# Mutating a nanobody against an SCP2 domain

The target is an SCP2 sterol-binding domain-containing protein from Oceanospirillaceae.

Target sequence: MSQDISVQRIFAKLAERFNAENASGLEAVFQFALEDADSFYIDVREQQFSANWGEHKDPDITLLLSEATLAEVVSGELDGMSAFLKGQLRAEGNLMLATRLGKLFR

Starting nanobody, numbered sequentially: QVQLQESGGGLVQAGGSLRLSCAASGYTFSTYIHGWYRQAPGKEREFVAAIFPDGRTDYADSVKGRFTISRDNAKNTVYLQMNSLKPEDTAVYYCAAIRPGPETSIYWGQGTQVTVSS

Co-folded model of the target and the binder:
């Protein structure tokens, strides 16, 4: 059985929501360290992105959060910076990249 | 450099009100996120309220409808109006200034004690 059916659904949602116009000039690796599911990262460059299972060697930002919190942020129900301030999301690295997530995945 | 000084704490009866102020200096006030956190004895510091550069606000569920964060950019001051106070609101309240950027910095005041008696 695929252990990450819910993460596969997240990949499909990210692809559906990705806004290439808002990714102009951005080249960064976002590591998602999920507390309750397999971790993955996205690599954004040249106004495109890829989603990859596992942990990147040198991400520009690492986001620690639950799968539920990630879903709320991606859906727009929860602002990413609000999640950070409330402690639902922890971030290591360039926190300005976290503020870009909402624009990247409207 | 960044300096934050809270005032307005004290002892108040349950159901009462207090207004906290946080005087800020040493940075461009209007570009930072400002917030209030609190810490009761034996507990971790917890989020209370924040105000963003664009004026948007956010609150912890436990204080929604009773507390209001505001700011005065001309006076470099953040406020927390606390109404309908309960004994469980007793804590040291901390002003925070958060600079988003490549190196996120969080700056804290020294804290002001709020004690709500039953």
């Amino acid at each position: 059985m695929s252990q990450d059916i819910s993460v596969q659904r997240i990949f499909a949602k990210l692809a559906e929501r990705f806004n290439a116009e808002n990714a102009s000039g951005l080249e960064a690796v976002f590591q998602f360290a999920l507390e309750d599911a397999d971790s993955f990262y996205i690599d954004v460059r040249e106004q495109q992105f890829s989603a990859n299972w596992g942990e990147h060697k040198d991400p520009d930002i690492t986001l620690l959060l639950s799968e539920a919190t990630l879903a709320e942020v991606v859906s727009g129900e929860l602002d990413g910076m609000s999640a950070f301030l409330k402690g639902q999301l922890r971030a290591e690295g360039n926190l300005m990249l976290a503020t870009r997530l909402g624009k990247l995945f409207r | 450099q960044v300096q934050l000084q809270e005032s307005g704490g004290g002892l108040v009866q349950a159901g009462g009100s207090l207004r906290l102020s946080c005087a800020a200096s040493g940075y461009t006030f209007s570009t930072y996120i400002h917030g209030w956190y609190r810490q009761a004895p034996g507990k971790e510091r917890e989020f209370v309220a924040a105000i963003f550069p664009d004026g948007r606000t956010d609150y912890a569920d436990s204080v929604k409808g009773r507390f209001t964060i505001s700011r005065d950019n001309a006076k470099n001051t953040v406020y927390l109006q606390m109404n309908s106070l309960k004994p469980e609101d007793t804590a040291v309240y901390y002003c925070a200034a958060i600079r988003p950027g490549p190196e996120t910095s969080i700056y804290w005041g020294q804290g002001t004690q709020v004690t709500v008696s039953s």

Every structure and binding effect here is computed, not measured.

## Pro100 to Gly

Would Pro100 to Gly be a gain or a loss for binding, compared with the starting nanobody, our template?

Prediction: Neither. In the binder's CDR3 loop, proline only grazes target Met81 and Met96, so there is probably little to lose. Glycine makes no lasting contact, while binder Ile106 picks up target Phe84. The template stays.

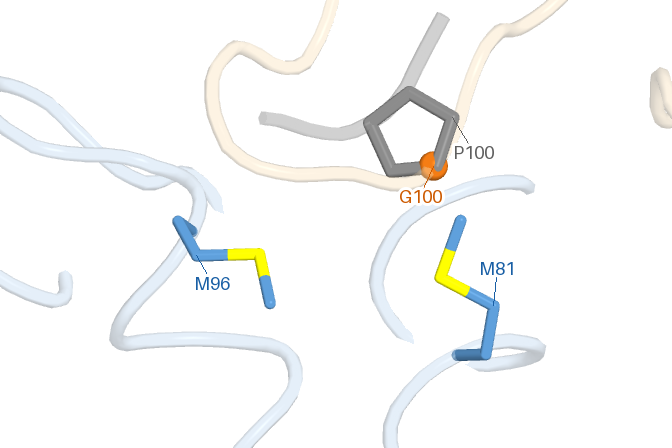
Pro100 to Gly near target Met81 and Met96, with the old side chain gray, the new one orange and target residues blue. Each close-up shows one of several predicted models, with close polar atoms joined by dashes; the text goes by what most predictions agree on, which may be fewer bonds.

## Asp58 to Thr, Pro100 to Tyr, Thr104 to Ser

Do these mutations weaken the binder's hold?

Prediction: No, the hold is about the same. In CDR2, Asp58 hydrogen-bonds to target Ser82 and forms a salt bridge with target Lys86; threonine offers just a hydrogen bond to that lysine. Tyr100 rests against target Met81 and Met96, Ser104 adds a backbone hydrogen bond to its contact with target Leu95, and Ile106 meets target Phe84. Gains and losses may cancel. The template stays.

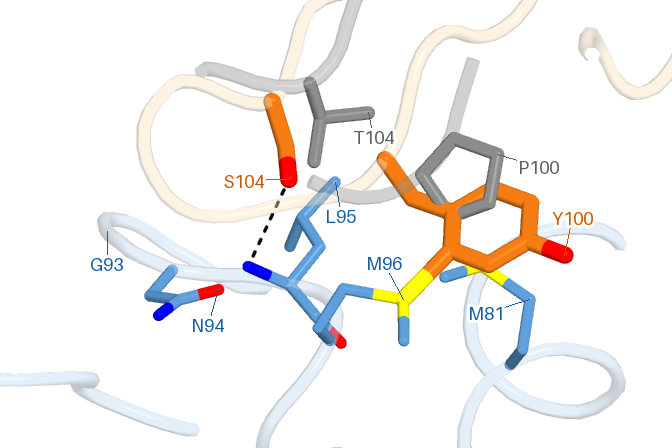
Thr104 to Ser and Pro100 to Tyr, with target Met81 and Gly93 through Met96.

## Ile33 to Met, Arg56 to Gly, Thr104 to Pro

Does this mutant bind less well than the template?

Prediction: Yes, far less well, with no reliable pose. In the template, CDR1's Ile33 touches target Met81, CDR2's Arg56 pairs with target Asp79, and Thr104 touches target Leu95. Glycine cannot form that salt bridge, but any of the three changes could be responsible. The mutant is dropped.

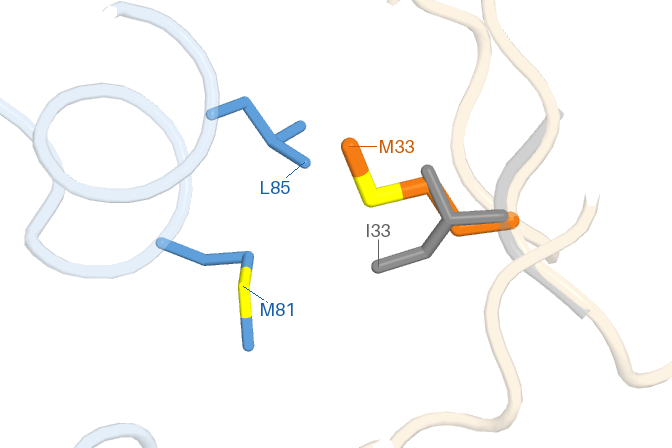
Ile33 to Met overlaid on the template's pose, near target Met81 and Leu85.

## Thr104 to Leu

Is the Leu104 mutant a better or worse binder?

Prediction: About the same. This CDR3 position trades target Leu95 for target Phe84, which Ile106 also reaches. Exchanging one hydrophobic partner for another seems to bring no net benefit, and the template stays.

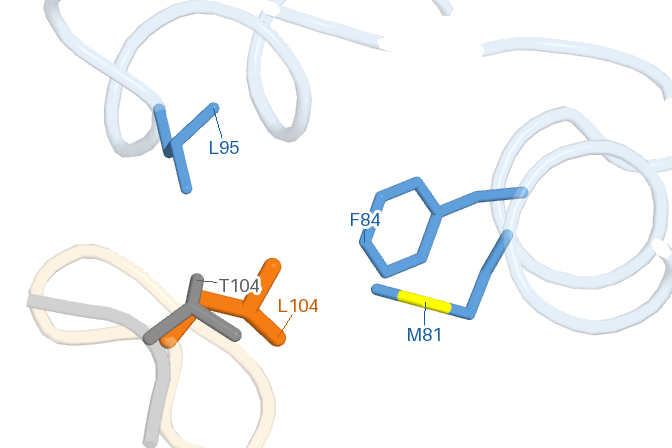
Thr104 to Leu near target Met81, Phe84 and Leu95, with the old binder overlaid on the new pose.

## Arg56 to Leu, Asp58 to Glu, Pro102 to His

Gain, loss or wash for these three?

Prediction: A large loss, leaving no dependable pose. Leucine cannot replace Arg56's salt bridge to target Asp79. Glutamate keeps the charge that pairs with target Lys86 but is longer, and histidine replaces a rigid CDR3 proline skimming target Gly93 through Met96. Their effects cannot be separated. The template stays.

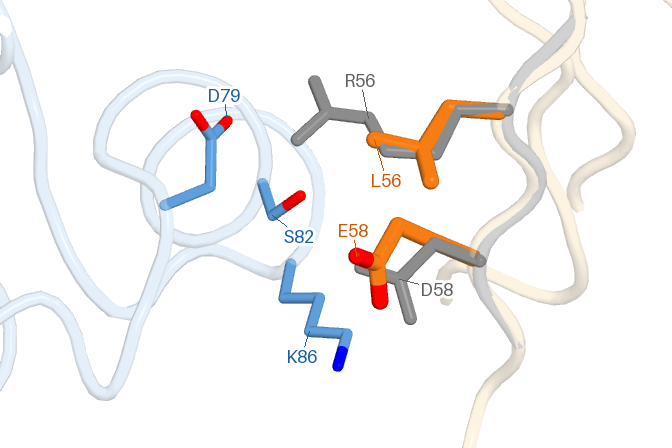
Asp58 to Glu and Arg56 to Leu overlaid on the template's pose, near target Asp79, Ser82 and Lys86.

## Phe52 to Leu, Arg99 to Tyr

Would this pair be a gain or a loss for binding?

Prediction: A gain. In CDR2, Phe52 lies against target Met81 and Leu85, whereas leucine meets target Met81 and Met96. In CDR3, Arg99 has no stable partner, and tyrosine brushes target Leu95. The pose shifts: binder Ile98 moves from target Leu85 to Phe84, and binder Ala50 takes up target Leu85. The hydrophobic surfaces may fit better this way, though neither mutation can be credited alone. This becomes the template.

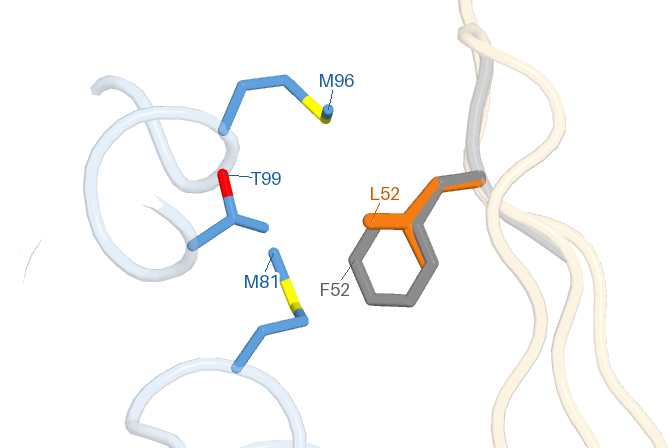
Phe52 to Leu near target Met81, Met96 and Thr99, with the old binder overlaid on the new pose.

## Ile98 to Leu

Does this mutation loosen the binder's grip?

Prediction: Yes, the grip weakens. Both CDR3 side chains touch target Phe84, but with leucine, binder Ala50 loses target Leu85. The two are equal in size, so isoleucine's branching close to the backbone probably helps seat the binder. Ile98 stays.

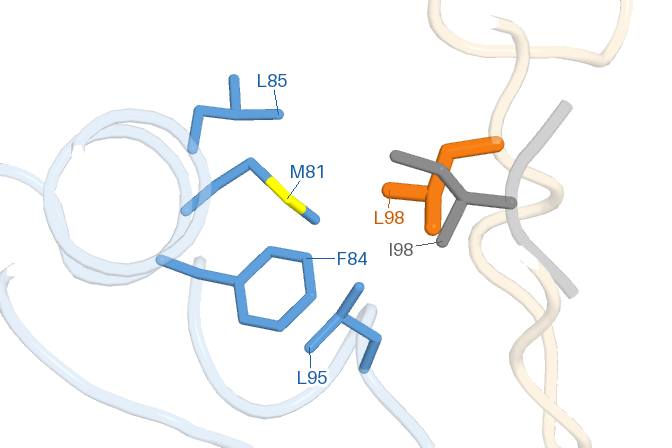
Ile98 to Leu among target Met81, Phe84, Leu85 and Leu95.

## Ile33 to Thr, Tyr59 to Asp, Ile98 to Asn

Does this mutant bind less well than the template?

Prediction: Yes, much less well, and no convincing pose emerges. In the template, Ile33 contacts target Met81 and Leu95, Ile98 contacts target Phe84, and CDR2's Tyr59 only grazes target Lys86. Polar replacements for both isoleucines plausibly suit this oily patch poorly, although Asp59 may contribute. The template stays.

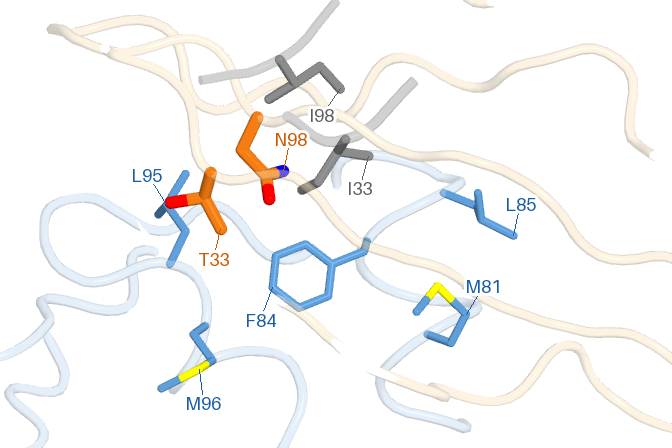
Ile98 to Asn and Ile33 to Thr, with target Met81, Phe84, Leu85, Leu95 and Met96.

## Thr104 to Ser

On its own, is Thr104 to Ser a gain, a loss or a wash?

Prediction: A gain. Threonine touches target Phe84 and Leu95 and hydrogen-bonds to the backbone of target Ala91; serine retains only the Leu95 contact. The contacts do not explain the improvement, though shedding a methyl group might let the loop settle more easily. This becomes the template.

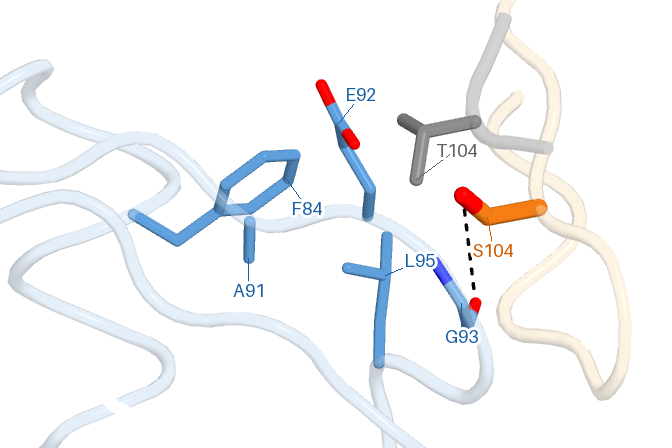
Thr104 to Ser beside target Phe84, Ala91, Glu92, Gly93 and Leu95.

## Pro53 to Ile, Asp58 to Glu, Glu103 to Arg

Does this mutant bind less well than the template?

Prediction: No, it binds better. CDR2 position 53 has no lasting target contact before or after, and CDR3 position 103 merely brushes target Gly93 with either charge. Glu58 keeps the hydrogen bond to target Ser82 but loses the salt bridge to target Lys86. These contacts reveal neither the cause nor which mutation helps. All three enter the template.

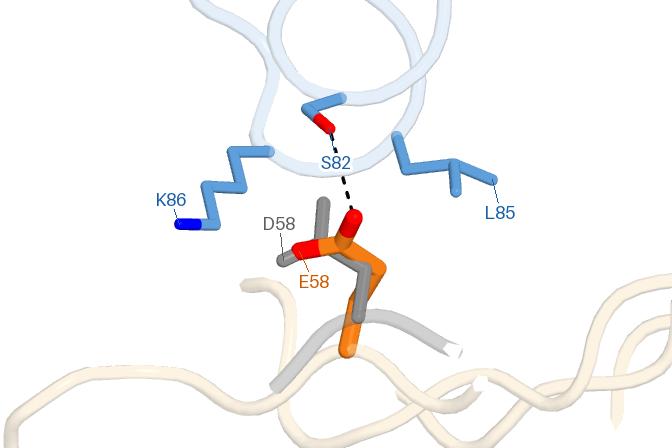
Asp58 to Glu beside target Ser82, Leu85 and Lys86.

## Pro100 to Ala, Gly101 to Ser

Would these CDR3 mutations help or hurt binding?

Prediction: They hurt badly. In the current template, Pro100 rests on target Met96 and shares a backbone hydrogen bond with target Leu95. Alanine touches both but lacks that bond, and binder Pro102 loses its own to target Asn94. Ser101, like glycine, barely reaches the target. The proline-glycine pair probably shapes the loop for backbone pairing, and it stays.

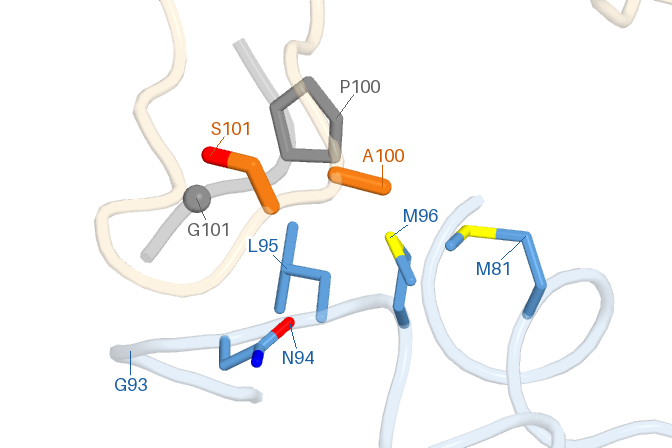
Pro100 to Ala and Gly101 to Ser, with target Met81 and Gly93 through Met96.

## Pro100 to Leu

Does leucine here reduce the binder's hold?

Prediction: Yes, greatly. Leucine reaches target Met81, Leu95 and Met96, Ser104 bonds to target Leu95's backbone, and Ile106 meets target Phe84. However, position 100 loses its backbone bond and Ile98 leaves target Phe84. Proline, dispensable in the starting design, now appears to provide a geometry that extra packing cannot replace. It stays.

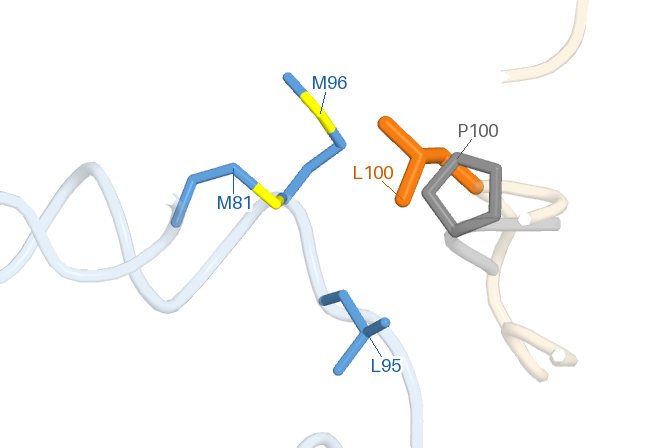
Pro100 to Leu against target Met81, Leu95 and Met96.

## Ala50 to Leu, Pro100 to Glu

Does this mutant fall below the template in binding?

Prediction: Yes, far below, with no trustworthy pose. Leucine may crowd the spot where CDR2's Ala50 meets target Leu85, while glutamate replaces proline with a charge beside hydrophobic target Leu95 and Met96. Either could be enough. The template stays.

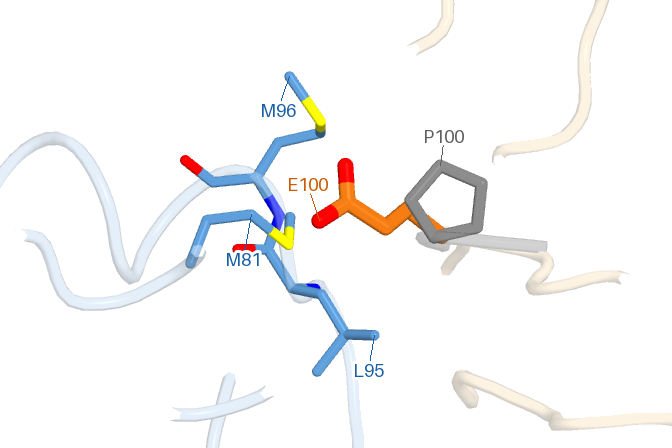
Pro100 to Glu overlaid on the template's pose, near target Met81, Leu95 and Met96.

## Ile98 to Trp

Is the Trp98 mutant a better or worse binder?

Prediction: Much worse, and it cannot be placed reliably. Tryptophan is probably too bulky for the space isoleucine fills against target Phe84. As with leucine, being hydrophobic seems insufficient. Ile98 stays.

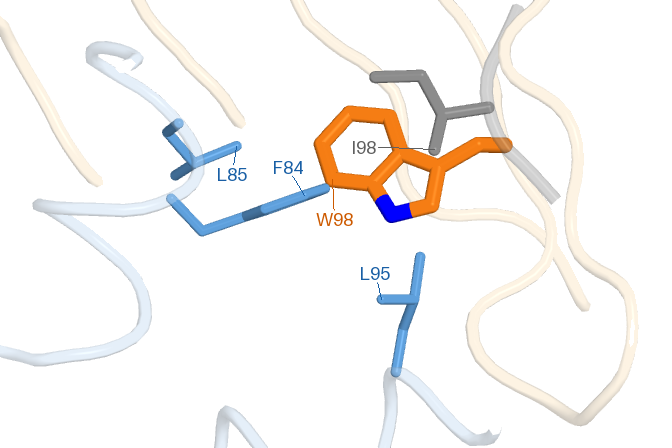
Ile98 to Trp near target Phe84, Leu85 and Leu95.

## Tyr59 to Asp, Ile98 to Tyr, Tyr99 to His

Gain, loss or wash for this set?

Prediction: A heavy loss, without a credible pose. The template's Tyr59 and Tyr99 only skim target Lys86 and Leu95, respectively. A large ring replacing Ile98 against target Phe84 is a likely cause, given the tryptophan result, but is not isolated here. The template stays.

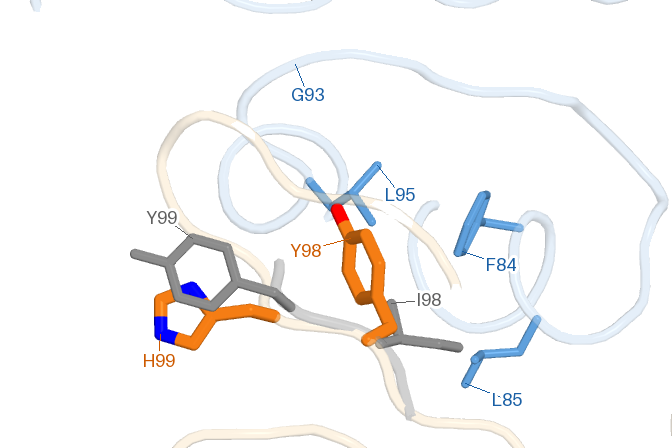
Ile98 to Tyr and Tyr99 to His overlaid on the template's pose, near target Phe84, Leu85, Gly93 and Leu95.

## Ala50 to Ser, Gly101 to Gln, Ser104 to Gly

Would binding gain or lose from these mutations?

Prediction: It loses heavily. Ser50 barely reaches target Leu85, where alanine sits snugly. Gln101 adds contacts with target Asn94 and Met96. Gly104 keeps a backbone bond to target Gly93 but gives up serine's additional hydrogen bond there and its contact with target Leu95. The added contacts apparently fail to compensate, and the template stays.

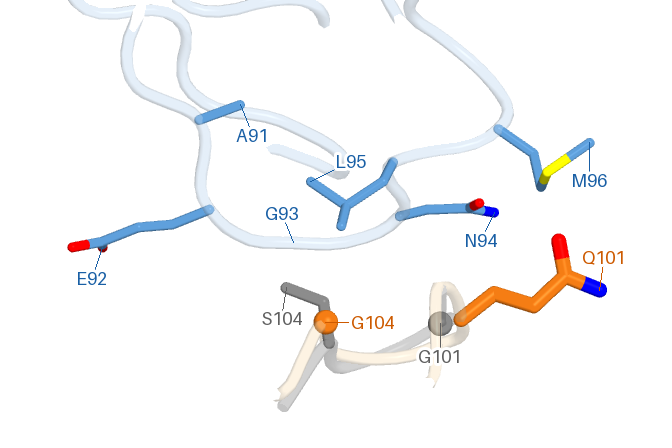
Ser104 to Gly and Gly101 to Gln along target Ala91 through Met96.

## Ala50 to Gly, Tyr99 to Asp, Ile106 to Leu

Do these mutations weaken the hold on the target?

Prediction: Yes, severely. Position 50 loses target Leu85, and positions 99 and 106 lose their faint contacts with target Leu95 and Phe84. Binder Pro102's backbone bond to target Asn94 also disappears. Lost packing and a disturbed CDR3 may both contribute. The template stays.

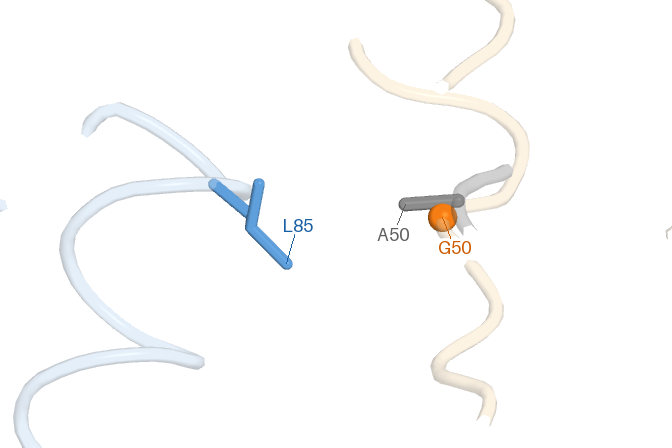
Ala50 to Gly beside target Leu85.

## Tyr99 to Met

Does the Met99 mutant bind less well than the template?

Prediction: Yes, far less well. Tyrosine only brushes target Leu95 and methionine makes no stable contact, yet neighboring Pro100 loses its backbone bond to that leucine. The ring may therefore work mainly by supporting the loop. Tyr99 stays.

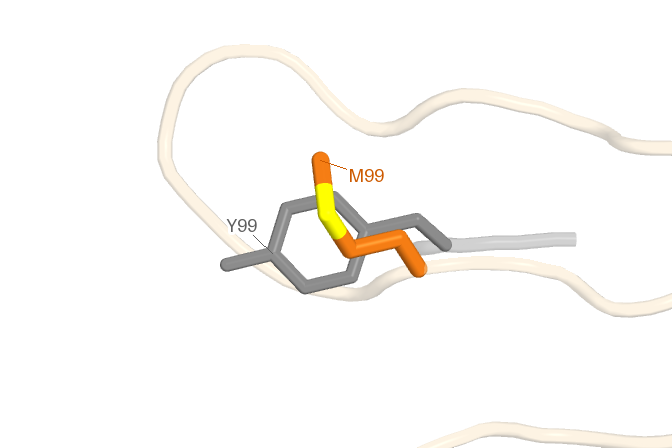
Tyr99 to Met, with no target residue close enough to be drawn.

## What this target wants

The best design carries Phe52 to Leu, Pro53 to Ile, Asp58 to Glu, Arg99 to Tyr, Glu103 to Arg and Thr104 to Ser. It is predicted to bind far better than the start, with moderate confidence in the interface.

Final nanobody: QVQLQESGGGLVQAGGSLRLSCAASGYTFSTYIHGWYRQAPGKEREFVAAILIDGRTEYADSVKGRFTISRDNAKNTVYLQMNSLKPEDTAVYYCAAIYPGPRSSIYWGQGTQVTVSS

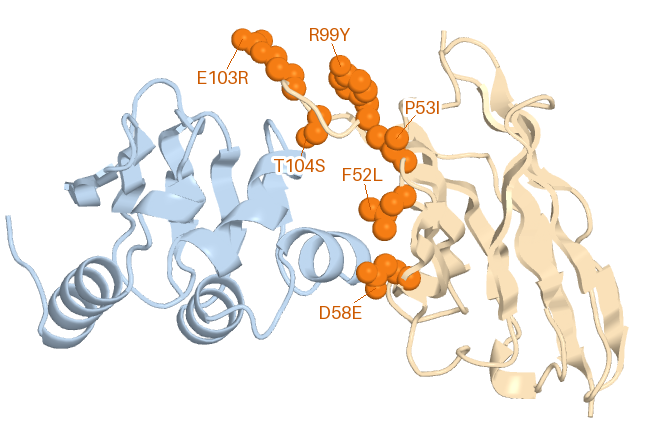
The final complex, with the target pale blue, the binder pale orange and side chains that differ from the start as orange spheres.

The predictions favor compact hydrophobic side chains against the target's helical patch: binder Ile33 on target Met81, Ala50 on target Leu85, and Ile98 on target Phe84. Two binder framework residues, never mutated here, complete this face. Phe47 lies against target Leu85 and Lys86, and Tyr37 hydrogen-bonds to target Leu85's backbone. At the polar edge, binder Glu58 accepts a hydrogen bond from target Ser82; a salt bridge to target Lys86 appears optional.

They also favor a CDR3 that pairs backbone to backbone with the target, with binder Pro100, Pro102 and Ser104 meeting target Leu95, Asn94 and Gly93, respectively. That seems to call for proline at 100, a small hydroxyl side chain at 104 and a supporting tyrosine at 99.

The predictions argue against leucine or large rings at 98, and against disturbing Tyr99 or Pro100 once the loop pairs this way, even to add contacts. Changes to Ile33, Ala50 and Gly101 also fare poorly, though they are tested only alongside other mutations.